A tryptophan at the end of a helix, with the largest ring system an amino acid can offer, was the landmark of this site. It belonged to our target, a core-binding (CB) domain-containing protein from a Chloroflexota bacterium, and facing it was an 84-residue minibinder. Every structure and outcome you will meet came from computer prediction, and none was measured at the bench.

The target: MRGEAISSIRDSATVQAWVSGLREQWGEEPADMRARIAILQRFCAFVEREPDAIIEECSRDVDGGKRIRIKKRRFYSEKIDEFQASVEGDARAQARTGNIVRSFLIHNGIFMQGGVGGQ

The starting binder: QRRRRSAFGDDDDDDDEENDLLQIAMKAFREIRRSFRLKNGKPAYVSMDEFQTKFDRLNISDPKKKRKVMSILRKIYVVLFLAQ

Modelled complex:
């Protein structure tokens, strides 16, 4: 039952692109991919959106290709900041949580810069 | 502050310049990422210096634009490789 919910979100095209991007980035799927997907699920609940909808909102088709909707990118950047501040743990754990969500957007072509200064 | 000075009240001053920079950065990132894979098949921990070197080889002719794209890519590198 619980594995089916995680499997269902993993069937989303944008989640597949994310996992594929992480595989390319690290040479293999991260060992903690299940935990990363759970974090994305919590973020999706936080913003009341499915993964594909988040990516669709951040881009649009125009002449000559896809363009980024900068206001929506900013909206989601701010929501990620809010989300990571809401999770348990120290500043490093919170920053990691936010950066997991940012990596989902980055591997779907929505470049997020931001809160990584959690250094 | 140019956001408040738009004659059309459009807050999205990103129309060409910011979107252009993001598109260039996305293309550059994908090329650098492919280079990691092609180089040895397992490019797990690429240093910032190695990332910078691969970026410097990219054909971005406008030095001002190249600097802005690099600033974006360094921040992306931190998200993807350092702050996980």
């Amino acid at each position: 039952m619980r594995g089916e919910a995680i499997s269902s979100i993993r069937d989303s095209a944008t989640v597949q692109a994310w996992v594929s991007g992480l595989r390319e980035q690290w040479g293999e799927e991260p060992a903690d991919m299940r935990a990363r997907i759970a974090i994305l699920q919590r973020f999706c609940a936080f913003v009341e959106r499915e993964p594909d909808a988040i990516i669709e909102e951040c881009s649009r088709d125009v002449d000559g290709g896809k363009r980024i909707r900068i206001k929506k990118r900013r909206f989601y950047s701010e929501k990620i900041d809010e989300f990571q501040a809401s999770v348990e743990g120290d500043a490093r754990a919170q920053a990691r949580t936010g950066n997991i969500v940012r990596s989902f957007l980055i591997h779907n072509g929505i470049f997020m810069q931001g809160g990584v200064g959690g250094q | 502050q140019r956001r408040r000075r738009s004659a059309f009240g459009d807050d999205d001053d990103d129309d060409d310049e910011e979107n252009d920079l993001l598109q260039i950065a996305m293309k550059a990132f994908r090329e650098i990422r492919r280079s990691f894979r092609l180089k040895n098949g397992k490019p797990a921990y690429v240093s910032m210096d190695e990332f910078q070197t691969k970026f410097d080889r990219l054909n971005i002719s406008d030095p001002k634009k190249k600097r802005k794209v690099m600033s974006i890519l360094r921040k992306i590198y931190v998200v993807l490789f350092l702050a996980q």

That tryptophan was the target's W26. The binder reached the site mainly with its second and fourth helices, and each round made one edit to the current lead, the best design up to that point.

We began with A44M, at a binder loop alanine that had no steady contact with the target. The predicted effect was neutral. Methionine only grazed the target's Q25 and W26, so its extra length apparently found little to hold.

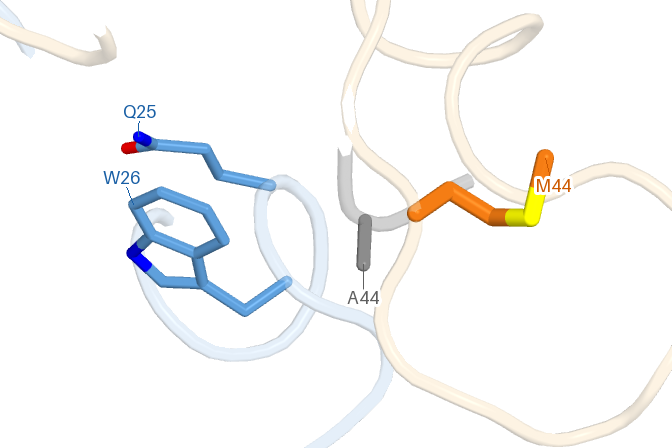
A44M beside target Q25 and W26, with the old side chain in gray, the new one in orange and target residues in blue. Throughout, dashed lines are the polar contacts of just the one model drawn; a bond that most other predictions lack is treated as absent in the text.

Next came E18D in the second helix, where glutamate lay against the target's I70 and formed a salt bridge with its R73. This made no real difference to the prediction. The shorter aspartate kept neither contact, which suggested that they were dispensable.

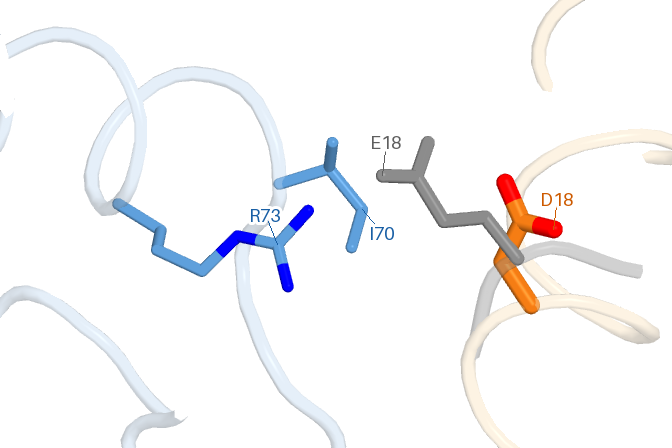
E18D with target I70 and R73.

One turn along, L22D replaced a leucine that rested on the target's I68 and R73. The predicted effect was positive, and this became the current lead. Aspartate formed a salt bridge with R73, while the binder's F29 settled against target I106 and H107. Beside a charged arginine, a polar side chain probably suited better than a greasy one.

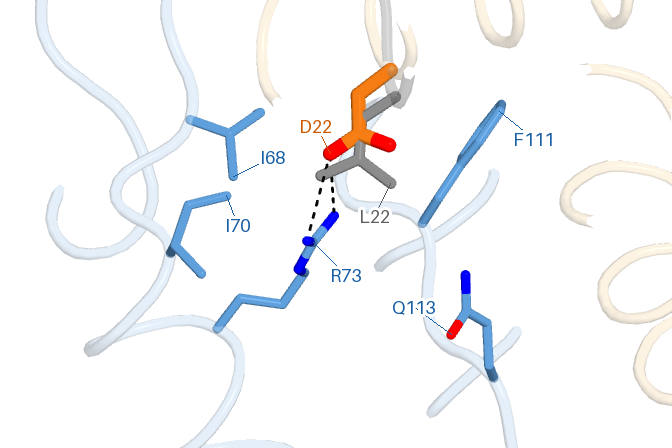
L22D among target I68, I70, R73, F111 and Q113.

D15Y changed a loop aspartate that only brushed the target's R67 and I70. In the prediction, the effect was negligible, and we kept the current lead. Tyrosine did lean on I70, but that contact at the rim seemed to be worth little.

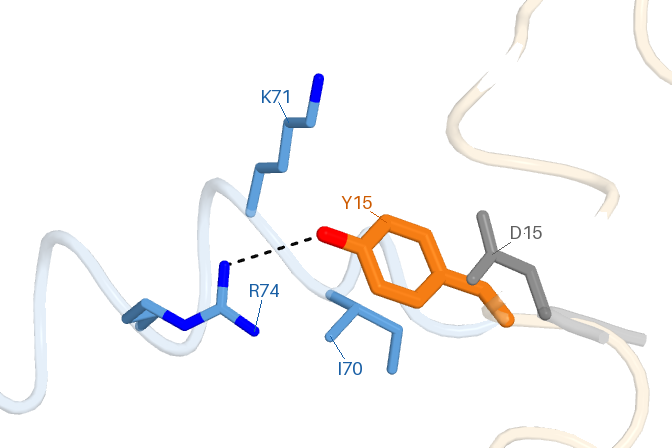
D15Y near target I70, K71 and R74.

With A44G we returned to the loop alanine, now in faint contact with target Q25 and W26. The edit had a positive predicted effect and was carried forward. The backbone of glycine made a hydrogen bond with the backbone of W26. Glycine can adopt angles that alanine and methionine resist, and that likely let the loop come close.

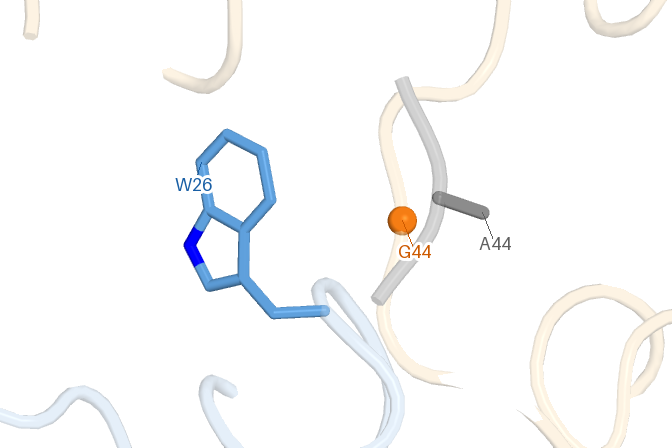
A44G next to target W26.

Now to the fourth helix and L80I. Leucine sat against the target's Q25, S103, I106 and H107, with its backbone hydrogen-bonded to Q25. The predicted effect was strongly negative. Isoleucine held on to only S103 and I106, and the binder's G44 lost its bond to target W26. These side chains are isomers, so the trouble was probably shape: isoleucine branches closer to the backbone.

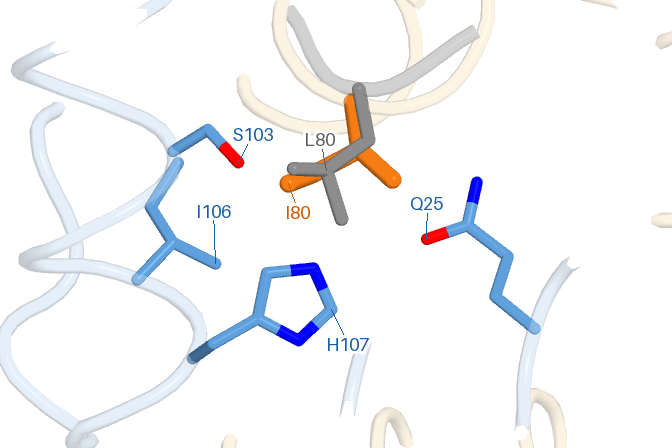
L80I with target Q25, S103, I106 and H107.

Next door, F81Y added a hydroxyl to a ring that lay on the target's Q25 and W26. It drew a sharply negative prediction. Tyrosine touched the same residues, although the binder's F36 came away from Q25. The hydroxyl may have been awkward to accommodate, but the contacts did not explain so large a drop.

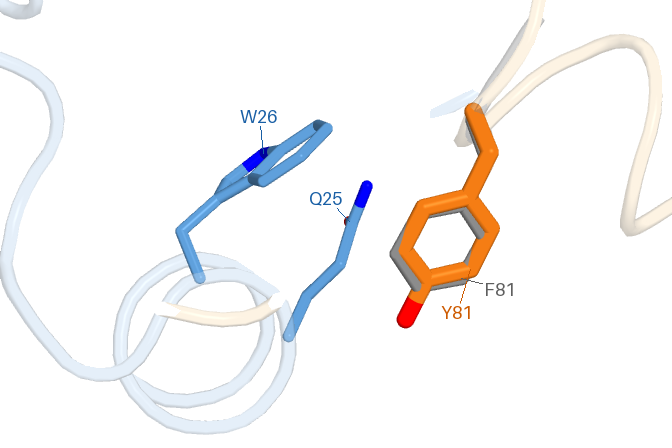
F81Y against target Q25 and W26.

A25L enlarged an alanine in the binder's second helix that touched the target's F111. Here the predicted effect was negative, and large. Leucine still met F111, but the binder's M26 left target G109 and its L80 left target H107. The added bulk may have wedged the surfaces apart.

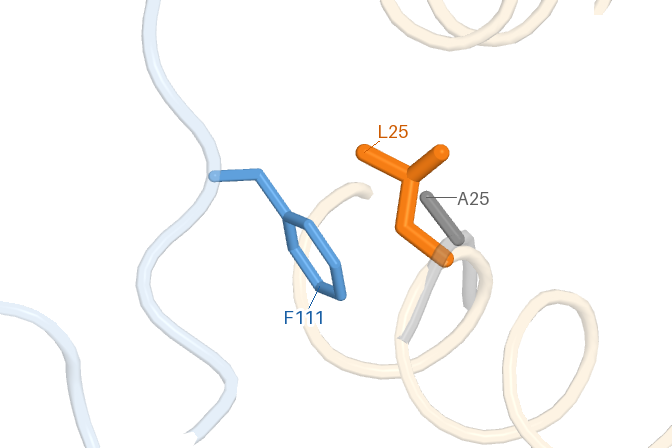
A25L facing target F111.

I72K, in the fourth helix, changed another residue resting on the target's F111. The predicted effect came out positive, giving us a new current lead. Lysine also lay against the ring, as its long hydrocarbon stem allows. The binder's M26 gained target I106 and I110, its A25 and F29 let go of F111, and its D13 made a backbone hydrogen bond to target R67. That rearrangement may have helped, though no single contact clearly accounted for the gain.

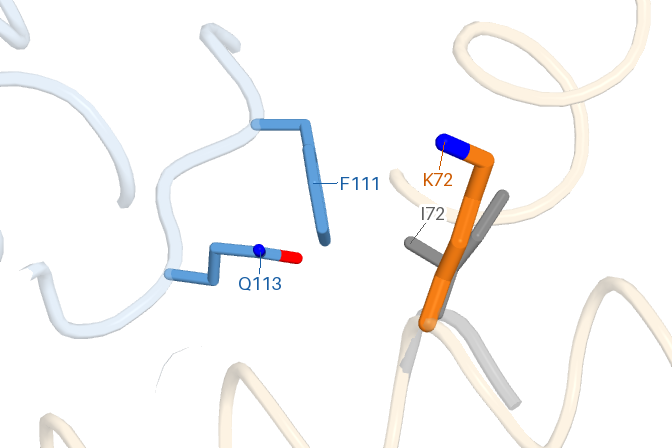
I72K with target F111 and Q113.

R33L replaced an arginine that touched the target's G21 and E24, with a salt bridge to E24 and a hydrogen bond to H107. For this edit the predicted effect was negative. Leucine rested on target E24 and Q25 but could make neither polar link, which was the likely cost.

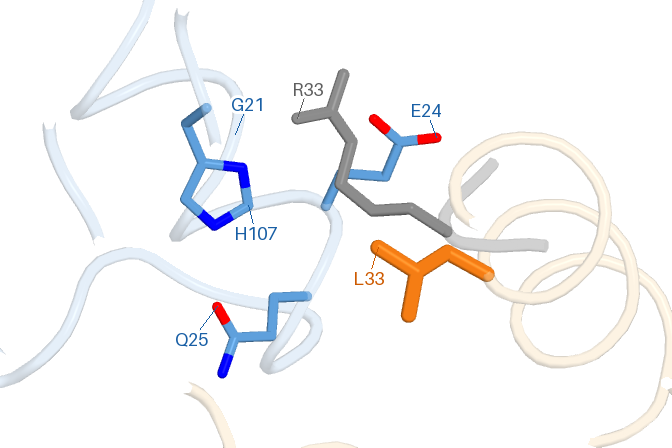
R33L among target G21, E24, Q25 and H107.

P43T took out a loop proline lying on the target's G27 and E28. The prediction hardly moved. Threonine merely skimmed target W26, so the proline's contacts did not appear essential.

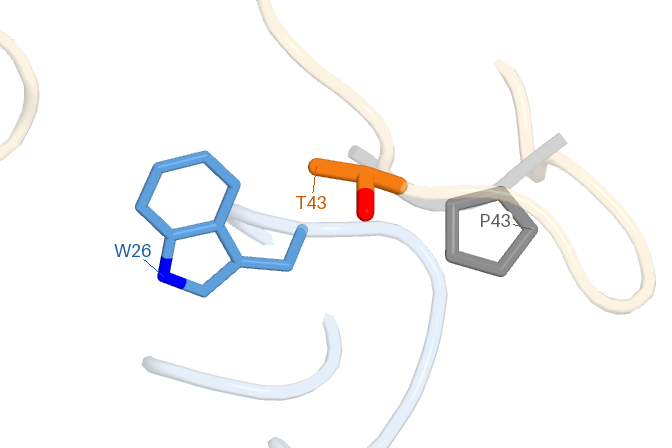
P43T near target W26, with the old binder laid onto the new pose.

Near the binder's C-terminus, A83D changed an alanine that touched the target's N99. Again we saw a neutral predicted effect. The new residue made a backbone hydrogen bond to N99, and this edge seemed able to tolerate a charge. The binder's D13 lost its backbone bond to target R67, as it had with P43T, so that bond probably mattered little.

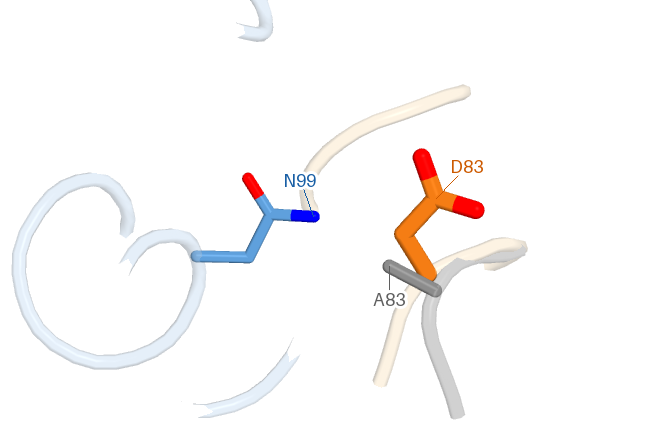
A83D beside target N99.

L80W took us back to the leucine nestled among target Q25, S103, I106 and H107. A large negative effect was predicted. Tryptophan touched and hydrogen-bonded to Q25 but lost the others, and the whole binder shifted. Presumably the double ring was too big for the space.

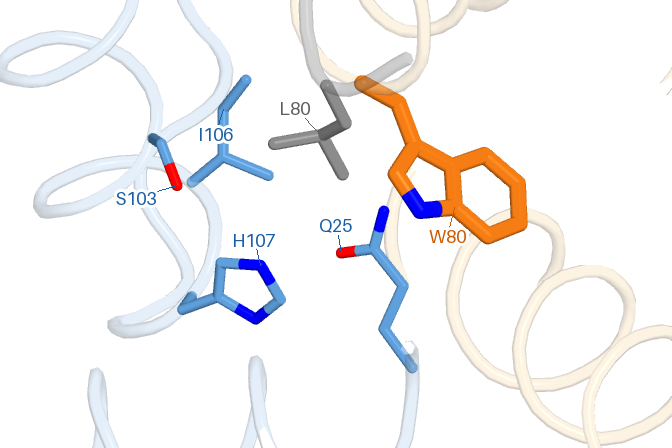
L80W with target Q25, S103, I106 and H107.

L80F put a smaller ring in place of that same leucine. Its predicted effect was also heavily negative. Phenylalanine kept the contact and backbone bond with target Q25, yet gave up S103, I106 and H107. Every replacement here had been hydrophobic, so the spot appeared to select for leucine's particular shape.

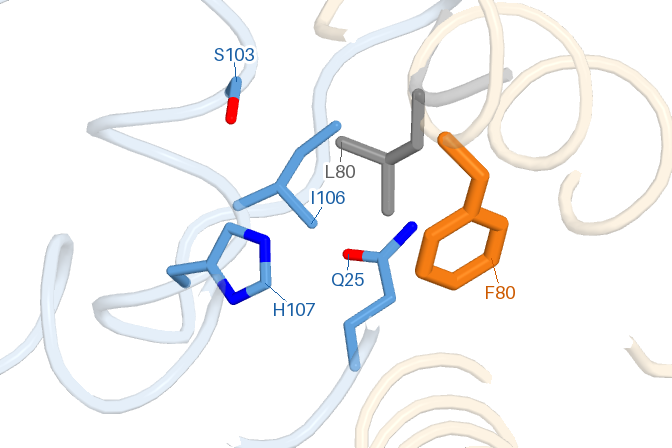
L80F with target Q25, S103, I106 and H107.

V79E changed the neighboring valine, which fitted against the target's N99, R102, I106 and Q113. The predicted effect was steeply negative. Glutamate touched only R102, without forming a salt bridge, and the binder moved, breaking the bond from its G44 to target W26. A long, charged side chain probably could not stand in for compact, nonpolar packing.

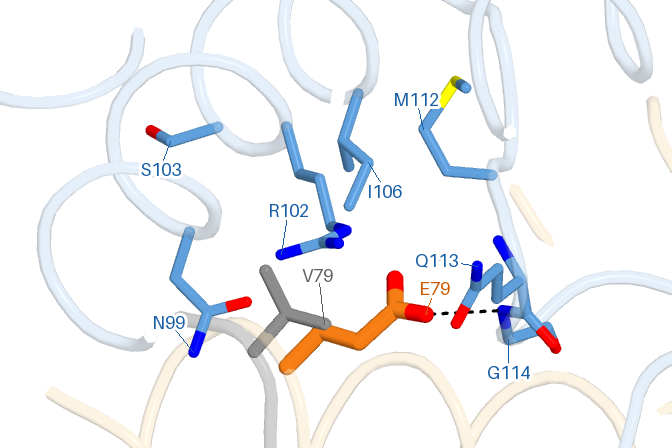
V79E among target N99, R102, S103, I106, M112, Q113 and G114.

D22Q removed the charge from the aspartate paired with the target's R73. The predicted effect was essentially nil. Glutamine hydrogen-bonded to R73 and to the backbone of target G109 and F111, and lay against I68 and F111. These contacts may have made up for the salt bridge.

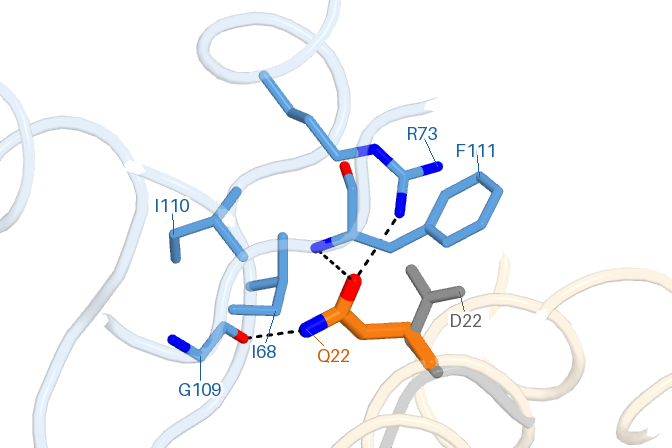
D22Q with target I68, R73, G109, I110 and F111.

V79R placed a positive charge where valine met target N99, R102, I106 and Q113. Negative by a wide margin was the predicted effect. Arginine hydrogen-bonded to N99, but lost I106 and Q113 and pressed against the like-charged R102. Since both charges fared badly, the lost packing was the likelier common cause.

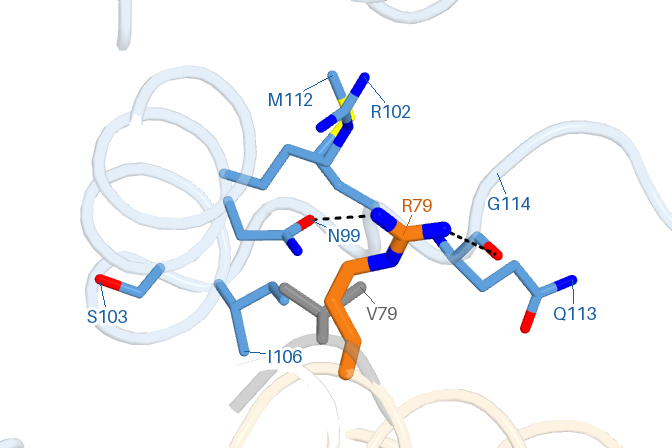
V79R among target N99, R102, S103, I106, M112, Q113 and G114.

D22K reversed the charge of the aspartate that bridged to target R73. The predicted effect was neutral, leaving the current lead in place. Lysine lay on target F111, close to R73 despite their like charges. The binder's N19 took up a hydrogen bond to R73, while its E18 lost its salt bridge there. So the earlier gain at position 22 probably owed more to trading leucine for something polar than to a specific charge pair.

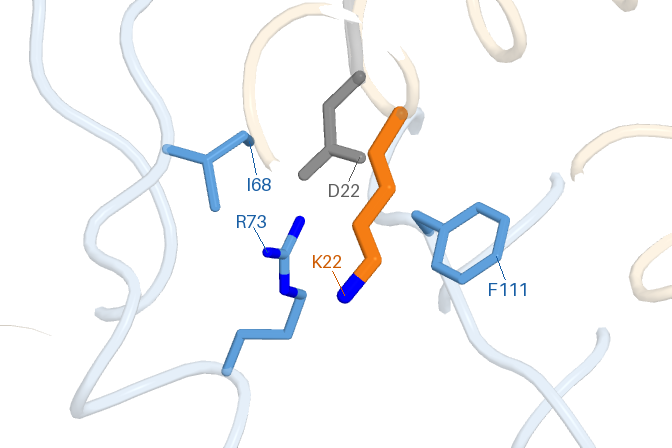
D22K near target I68, R73 and F111.

The best design overall carried L22D, A44G and I72K. It was predicted to be far better than the start, with a confidently modelled interface.

Its sequence: QRRRRSAFGDDDDDDDEENDLDQIAMKAFREIRRSFRLKNGKPGYVSMDEFQTKFDRLNISDPKKKRKVMSKLRKIYVVLFLAQ

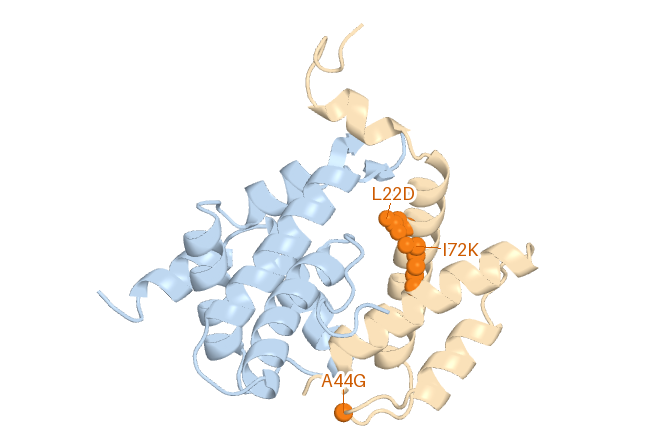
The final complex, with the target in pale blue, the binder in pale orange and the side chains that differ from the start as orange spheres.

So what did this target want? Above all, the predictions favored a close, nonpolar fit from the binder's fourth helix: compact valine at 79 against target N99, R102 and I106, leucine at 80 between target Q25 and H107, and phenylalanine at 81 on target Q25 and W26. Around the target's F111, they favored a small alanine at binder position 25 and lysine over isoleucine at 72. They also favored arginine at 33 to reach target E24 and H107, glycine at 44 to meet the backbone of target W26, and a polar residue of either charge or none at 22. Binder positions 15, 18, 43 and 83 tolerated the edits tried. The things to avoid, by these predictions, were charge at 79, a ring or an early branch at 80, a hydroxyl at 81, bulk at 25 and loss of the polar links at 33.